# Reading a Two-Helix Interface: Replacements Against a 4-Vinyl Reductase Domain

The target was the 4-vinyl reductase 4VR domain-containing protein from candidate division MSBL1, possibly one domain of a longer chain. The binder was a 65-residue minibinder. All structures and outcomes here were computed, not measured, and only experiments could confirm them.

Target sequence: MVAFEEVLEEGEGIIMRNVTFADLRKRLEDQYTRSVAATILFEVGQYCGERSASRLAEEEGVEGRELLSAIKNHKEGEGWAELDFETVDLDRGRGRIVAADCFEAKGYEESTEPICHFLRGYLSGALSHVTGSELVLEEEQCIAAGDRTCQFVLKKME

Starting design: NERLIRNFRRAEAAFQKVQRDLQQLAAKAEAEGDEGLAEALLNLKGRQGKRFAKYRRSFLRELAQ

Here is the predicted structure of the unmutated complex.
């Protein structure tokens, strides 16, 4: 696991509060509606996740389950969430991802529906890279909606 | 599978709302003379449409099984 302090000392990272990300999102929602903002956040996340997984695979020389573990270790070390990929079946493109203490949900106001659009996109893009198939996540539970954890279900797009 | 159909209907409703919002925002941008923003919004609308088309095909394939 890459130490958080090491990334900061190398000038390759920054500290951003959860509420700052939430403010960015609220501005998008005000400017473009909640529905459009959700679409933008998902698409931006998907791009970021795919490219991040690609770089991580190349830098660490890992693939498949090892790459999934590397993604987990990096995002946990960066404080994004505690991620559980245990039920993810890479061959079938199915499973459930559990995200505890998700930065996106914790920074956002209370909601009646799941709201982790950026993280959903990010994990969709990253896992699509891992499997070489187009995977899209759906968020079924969300901390911002009163659930104990955020939970995502994988869908393989064919 | 009743759950599969219910999930699809929910996704379809969400998709339709995004499409309406994007169309309205693009029309507003055009009326205000911001052709670059209008084009970007219509491009996003198109990409979202292509994504939903893939989702619908996947749903129909699962339903046939």
């Amino acid at each position: 696991m890459v130490a958080f302090e090491e990334v900061l000392e190398e000038g390759e990272g920054i500290i951003m509060r959860n509420v700052t990300f939430a403010d960015l999102r609220k501005r998008l929602e005000d400017q473009y509606t909640r529905s459009v903002a959700a679409t933008i956040l998902f698409e931006v996340g998907q791009y970021c996740g795919e490219r991040s997984a690609s770089r991580l695979a190349e830098e660490e020389g890992v693939e498949g389950r090892e790459l999934l573990s590397a993604i987990k270790n990096h995002k946990e070390g960066e404080g994004w969430a505690e991620l559980d990929f245990e039920t993810v079946d890479l061959d079938r493109g199915r499973g459930r991802i559990v995200a505890a203490d998700c930065f996106e949900a914790k920074g956002y106001e209370e909601s009646t529906e799941p709201i982790c659009h950026f993280l959903r996109g990010y994990l969709s893009g990253a896992l699509s890279h891992v499997t070489g198939s187009e995977l899209v996540l759906e968020e079924e539970q969300c901390i911002a909606a009163g659930d104990r954890t955020c939970q995502f279900v994988l869908k393989k797009m064919e | 599978n009743e759950r599969l159909i219910r999930n699809f209907r929910r996704a379809e409703a969400a998709f339709q709302k995004v499409q309406r919002d994007l169309q309205q925002l693009a029309a507003k941008a055009e009326a205000e003379g911001d052709e670059g923003l209008a084009e970007a919004l219509l491009n996003l609308k198109g990409r979202q449409g292509k994504r939903f088309a893939k989702y619908r095909r996947s749903f129909l394939r699962e339903l046939a099984q």

In the starting model, two binder helices lay against the target. On helix 1, the binder's Val18, Leu22 and Leu25 faced a target helix carrying Tyr32, Ser35 and Val36, while Asp21 hydrogen-bonded to the target's Thr33. On helix 2, Leu44 sat against the target's Thr39, and Arg47 formed a salt bridge with Glu43. Further along, Arg51 and Lys54 paired with the target's Glu134, Tyr55 reached Glu138 and Met157, and Glu62 paired with Arg94.

Each step below tested one or two replacements on the best design so far. Try to guess each outcome from the heading before reading on.

## Step 1: R61K

R61K — predicted effect: neutral for binding. The best design so far stayed as it was. Arg61, late in helix 2, had made only slight contact with the target's Glu158, and Lys61 made no steady contact at all. Both side chains are positively charged, so little changed in character. Arg51 and Tyr55 lost polar contacts in the new model, but the ranking hardly moved.

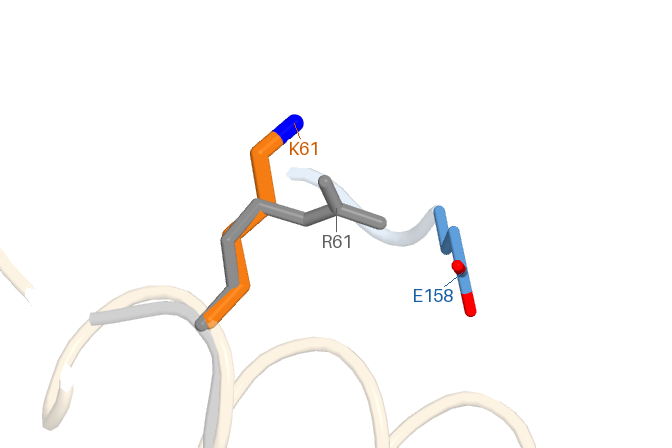
Close-up of R61K, with the old side chain in gray, the new one in orange and the target's Glu158 in blue. Dashes in these pictures mark polar contacts in a single prediction; a bond that most other predictions lack is treated as absent in the text.

## Step 2: R47Y

Once R47Y was introduced, the binder became a weaker binder by prediction, and the replacement was dropped. Arg47, in the middle of helix 2, had formed a salt bridge with the target's Glu43. Tyrosine carries no positive charge to replace it, which probably contributed to the loss. The model did not place the variant confidently, so its new contacts cannot be read.

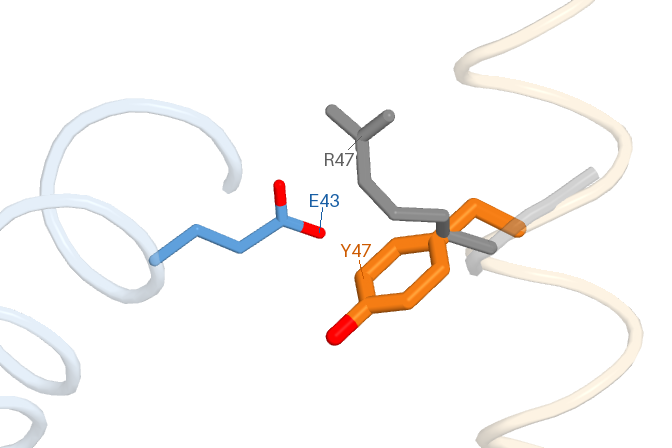
Close-up of R47Y beside the target's Glu43.

## Step 3: K17Q and Q65E

The predicted effect of K17Q with Q65E on binding was favorable, and both were carried forward. Position 17, on helix 1, touched the target's Ser35 only lightly before and after. At the tail end of the chain, Gln65 had made no steady contact, whereas Glu65 formed a salt bridge with the target's Arg94. That new pairing of opposite charges may have helped, but the two replacements were never separated. Arg3 and Asn7 also gained contacts with the target's Glu140.

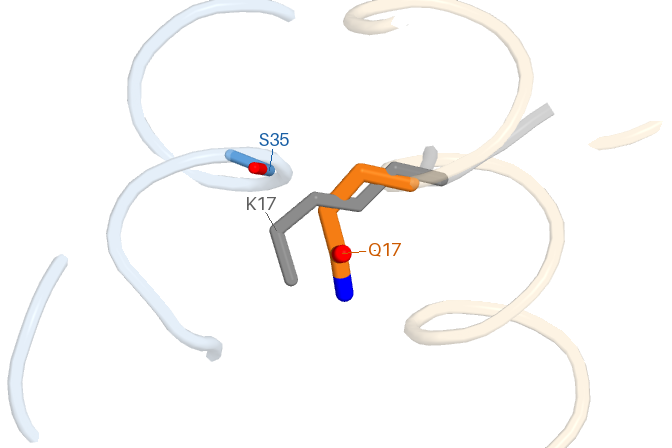
Close-up of K17Q near the target's Ser35.

## Step 4: S58A

Introducing S58A was predicted to raise binding to the target, and it was carried forward. Ser58, on helix 2, had hydrogen-bonded to the backbone of the target's Lys156. Ala58 gave up that bond and rested lightly near Lys156 and Met157. The gain therefore came despite a lost hydrogen bond. One possible reason is that the small, nonpolar alanine suits a spot beside Met157. Nearby, the binder's Tyr55 now packed against the target's Lys155.

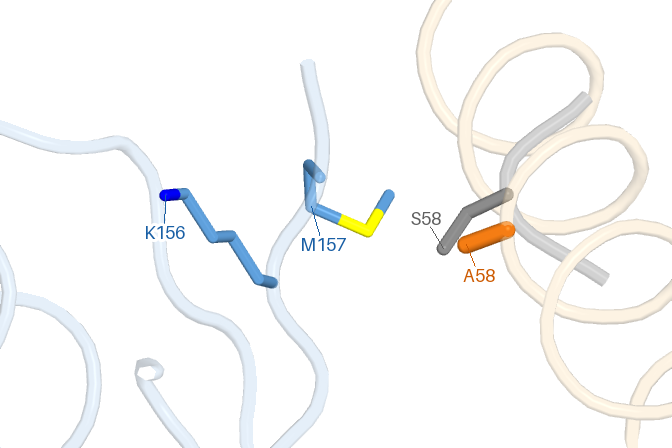
Close-up of S58A near the target's Lys156 and Met157.

## Step 5: L44Y and E62R

L44Y with E62R likely disfavored complex formation, and by a large margin, so neither was kept. Tyr44 actually touched more of the target than Leu44 had, reaching Thr39, Ile40 and Glu43. At position 62, however, the glutamate had been paired with the target's Lys155, and the new arginine sat close to Arg94, a like charge. That repulsion is a plausible cause, though the bulkier Tyr44 may share the blame: Val18 and Leu25 lost their packing on Val36, and Arg47 lost its salt bridge.

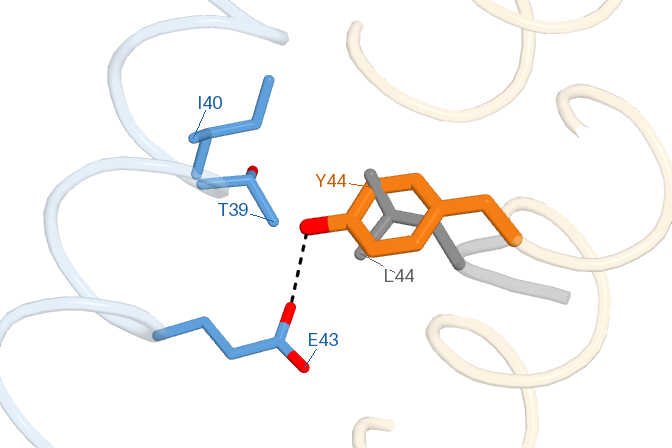
Close-up of L44Y with the target's Thr39, Ile40 and Glu43.

## Step 6: R51F

R51F — predicted effect: neutral for binding. The best design so far was unchanged. By this stage Arg51, on helix 2, had only loose contacts with the target's Glu43, Gln46 and Met157. Phe51 packed on Val136 and Met157 instead. A nonpolar ring suits those neighbors, yet the better packing brought no clear gain by itself.

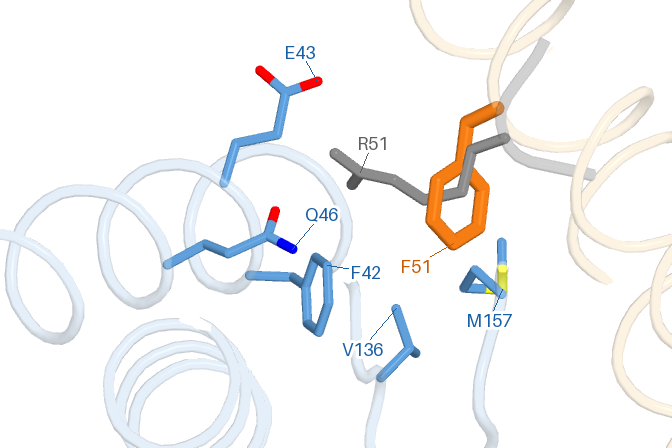
Close-up of R51F with the target's Phe42, Glu43, Gln46, Val136 and Met157.

## Step 7: L22F and R61I

Once L22F and R61I were introduced together, the binder became a far weaker one by prediction, and both were discarded. Leu22, on helix 1, had packed on the target's Val36, while Arg61 had made light contacts around Met157. The variant was not placed confidently, so its contacts explain nothing directly. The larger phenylalanine may have crowded the helix 1 contact, but the step cannot separate it from R61I.

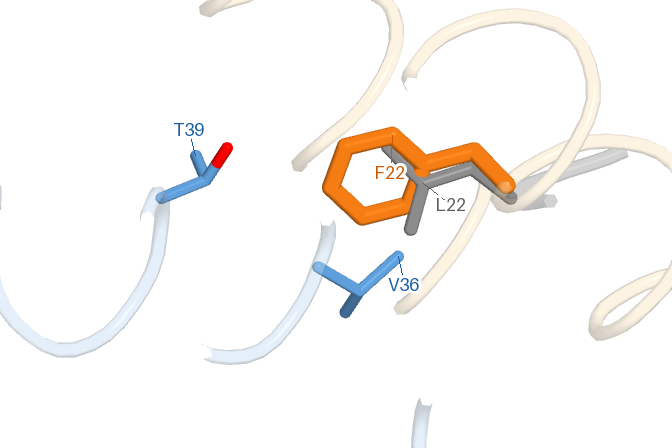
Close-up of L22F near the target's Val36 and Thr39.

## Step 8: L44M and R51F

The predicted effect of L44M with R51F on binding was favorable, and both were carried forward. Met44 kept the contact with the target's Thr39 and added Ile40, while Phe51 again packed on Val136 and Met157. Since R51F alone had ranked about the same, the gain points to L44M or to the pairing. Methionine's flexible, nonpolar side chain plausibly suits this spot. Gln48 also gained a hydrogen bond to Glu43.

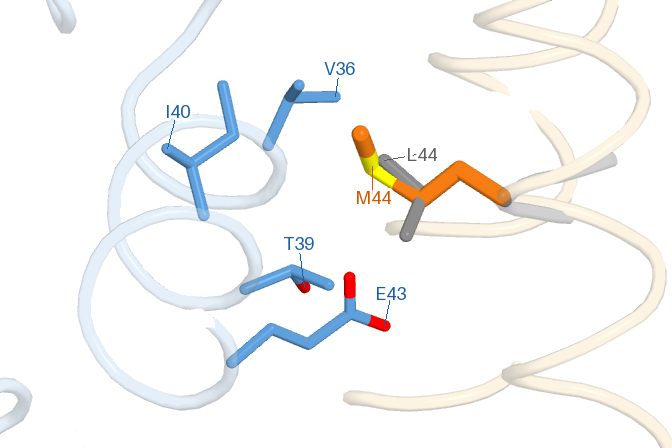
Close-up of L44M with the target's Val36, Thr39, Ile40 and Glu43.

## Step 9: D21E

Introducing D21E was predicted to lower binding to the target greatly, and it was rejected. Asp21, on helix 1, had hydrogen-bonded to the target's Thr33 and packed against it. Glutamate keeps the negative charge but is longer, so side-chain length probably matters here. No trustworthy pose emerged for the variant, which leaves its actual contacts unknown.

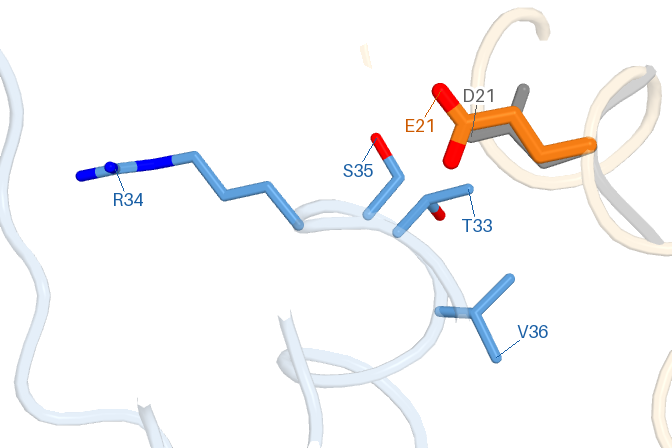
Close-up of D21E, the variant laid onto the earlier design's pose, with the target's Thr33, Arg34, Ser35 and Val36.

## Step 10: F51V

F51V likely disfavored complex formation, and Phe51 stayed. The phenylalanine had packed on the target's Val136 and Met157, while the smaller valine only grazed Met157. Lost nonpolar contact is the likeliest reason. Ala58 and Arg61 also lost contacts with Met157, and a new hydrogen bond from Asp21 to Ser35 did not make up the difference.

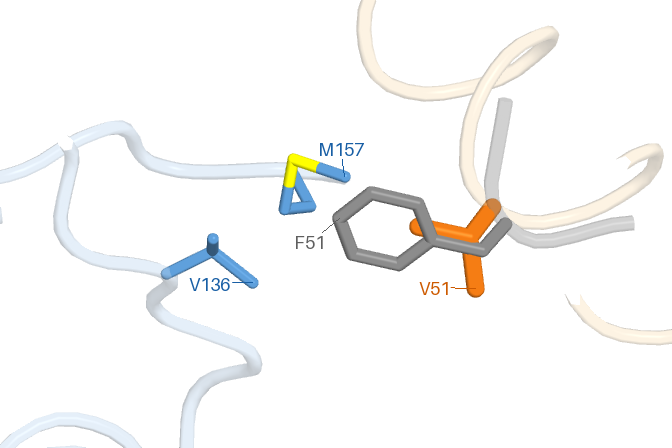
Close-up of F51V with the target's Val136 and Met157.

## Step 11: V18F and L22A

V18F with L22A — predicted effect: favorable for binding. Both were carried forward. On helix 1, Phe18 kept Val18's contacts with the target's Ser35 and Val36 and added Thr39, while Ala22 retained only a light touch on Val36. The larger side chain at 18 may have taken over contact surrendered at 22, but the two were not tested apart. Asp21 gained a hydrogen bond to Ser35, and Leu37 now packed on Tyr32.

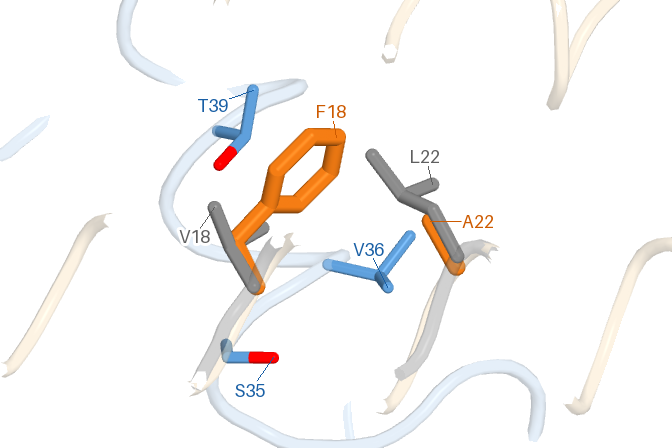
Close-up of V18F and L22A with the target's Ser35, Val36 and Thr39.

## Step 12: L37A and A58T

Once L37A and A58T were introduced, the binder became a weaker binder by prediction, and neither was kept. Leu37, near the start of helix 2, had packed on the target's Tyr32, and Ala37 was too small to hold that contact. Thr58 still packed on Lys155 and Met157, as Ala58 had. The contacts thus point toward position 37, without proving it.

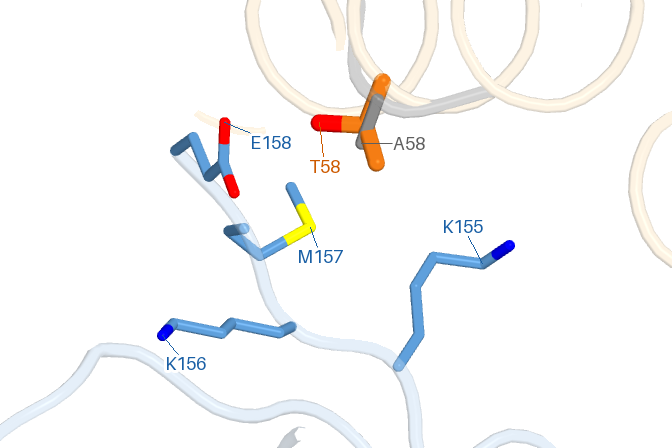
Close-up of A58T with the target's Lys155, Lys156, Met157 and Glu158.

## Step 13: F18Q and F51L

The predicted effect of F18Q with F51L on binding was neutral, and the best design so far stood. Gln18 kept only Ser35 of Phe18's three contacts, and Leu51 kept Met157 but not Val136. New contacts elsewhere, including Met44 on Val36 and Lys54 on Met157, may have compensated. Neither phenylalanine therefore looks indispensable.

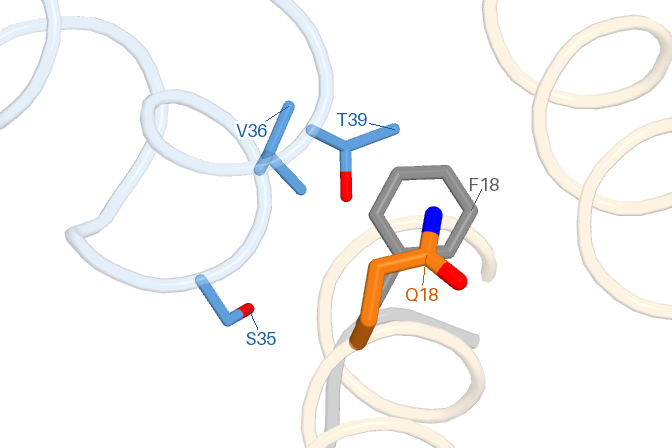
Close-up of F18Q with the target's Ser35, Val36 and Thr39.

## Step 14: R10K

Introducing R10K was predicted to leave binding to the target intact, and it was not adopted. Arg10, on helix 1, had formed a salt bridge with the target's Glu113. Lys10 had the same charge but made no steady contact. The bridge apparently contributed little to the prediction.

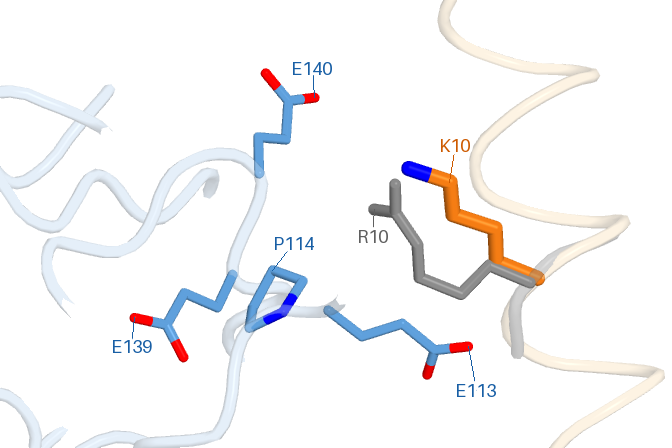
Close-up of R10K with the target's Glu113, Pro114, Glu139 and Glu140.

## Step 15: R61N

R61N likely left complex formation unaffected, and the best design so far remained. Arg61 had brushed the target's Lys156, Met157 and Glu158, and the shorter, uncharged Asn61 brushed only Glu158. With so little contact at stake, a flat result is unsurprising.

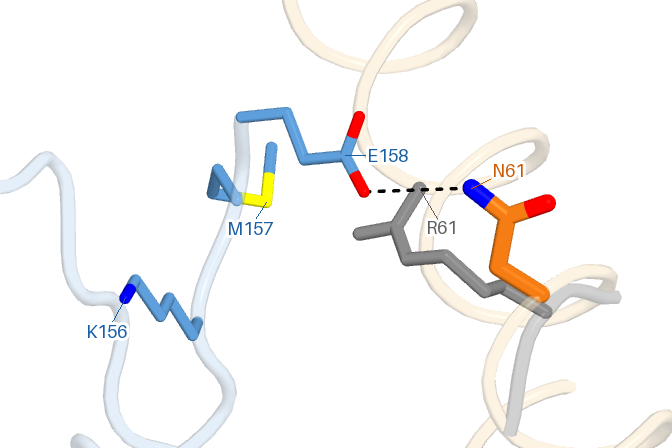
Close-up of R61N with the target's Lys156, Met157 and Glu158.

## Step 16: L41F and M44K

L41F with M44K — predicted effect: unfavorable for binding. Both were dropped. Phe41 gained packing on the target's Tyr32, and Lys44 formed a salt bridge with Glu43. In exchange, Met44's nonpolar contacts with Thr39 and Ile40 disappeared, as did the contacts of Arg47 and Gln48 with Glu43. A charged side chain probably suits position 44 poorly, though L41F may also have played a part.

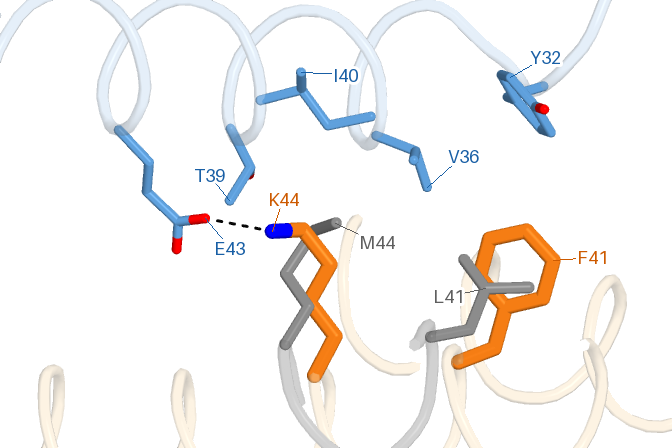
Close-up of M44K and L41F with the target's Tyr32, Val36, Thr39, Ile40 and Glu43.

## The Final Design

The overall best was the design from Step 11, carrying K17Q, Q65E, S58A, L44M, R51F, V18F and L22A. It ranked far better than the start, with a confidently predicted interface.

Final design: NERLIRNFRRAEAAFQQFQRDAQQLAAKAEAEGDEGLAEALLNMKGRQGKFFAKYRRAFLRELAE

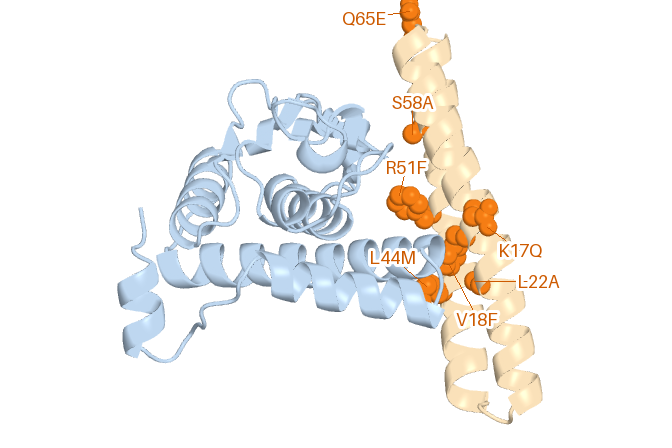
The whole final complex, target in pale blue and binder in pale orange, with the side chains that differ from the start shown as orange spheres.

## What This Target Wants from a Binder

The predictions favor nonpolar side chains against the target's helix at Tyr32, Val36, Thr39 and Ile40. Methionine at 44 fared best there, while the tyrosine and lysine variants lost ground, each alongside a second replacement. Leucine at 37 looks worth keeping. At 18, phenylalanine served well, but glutamine was tolerated when paired with F51L.

Near Val136 and Met157, position 51 favors a sizable nonpolar side chain: phenylalanine outranked valine, and leucine held level in its pair. Alanine suits position 58.

Polar positions need more exact matches. Aspartate at 21 should stay, since even glutamate was predicted to be much worse, and arginine at 47 suits the target's Glu43. Negative charge near the target's Arg94 and Lys155 seems sensible, and a positive charge at 62 is best avoided. Positions 10 and 61 tolerated the single replacements tried, so they offer room for other aims. Arg3, Asn7, Leu25, Lys54 and Tyr55 also touch the target in the final model, but they were never varied, so their importance remains open.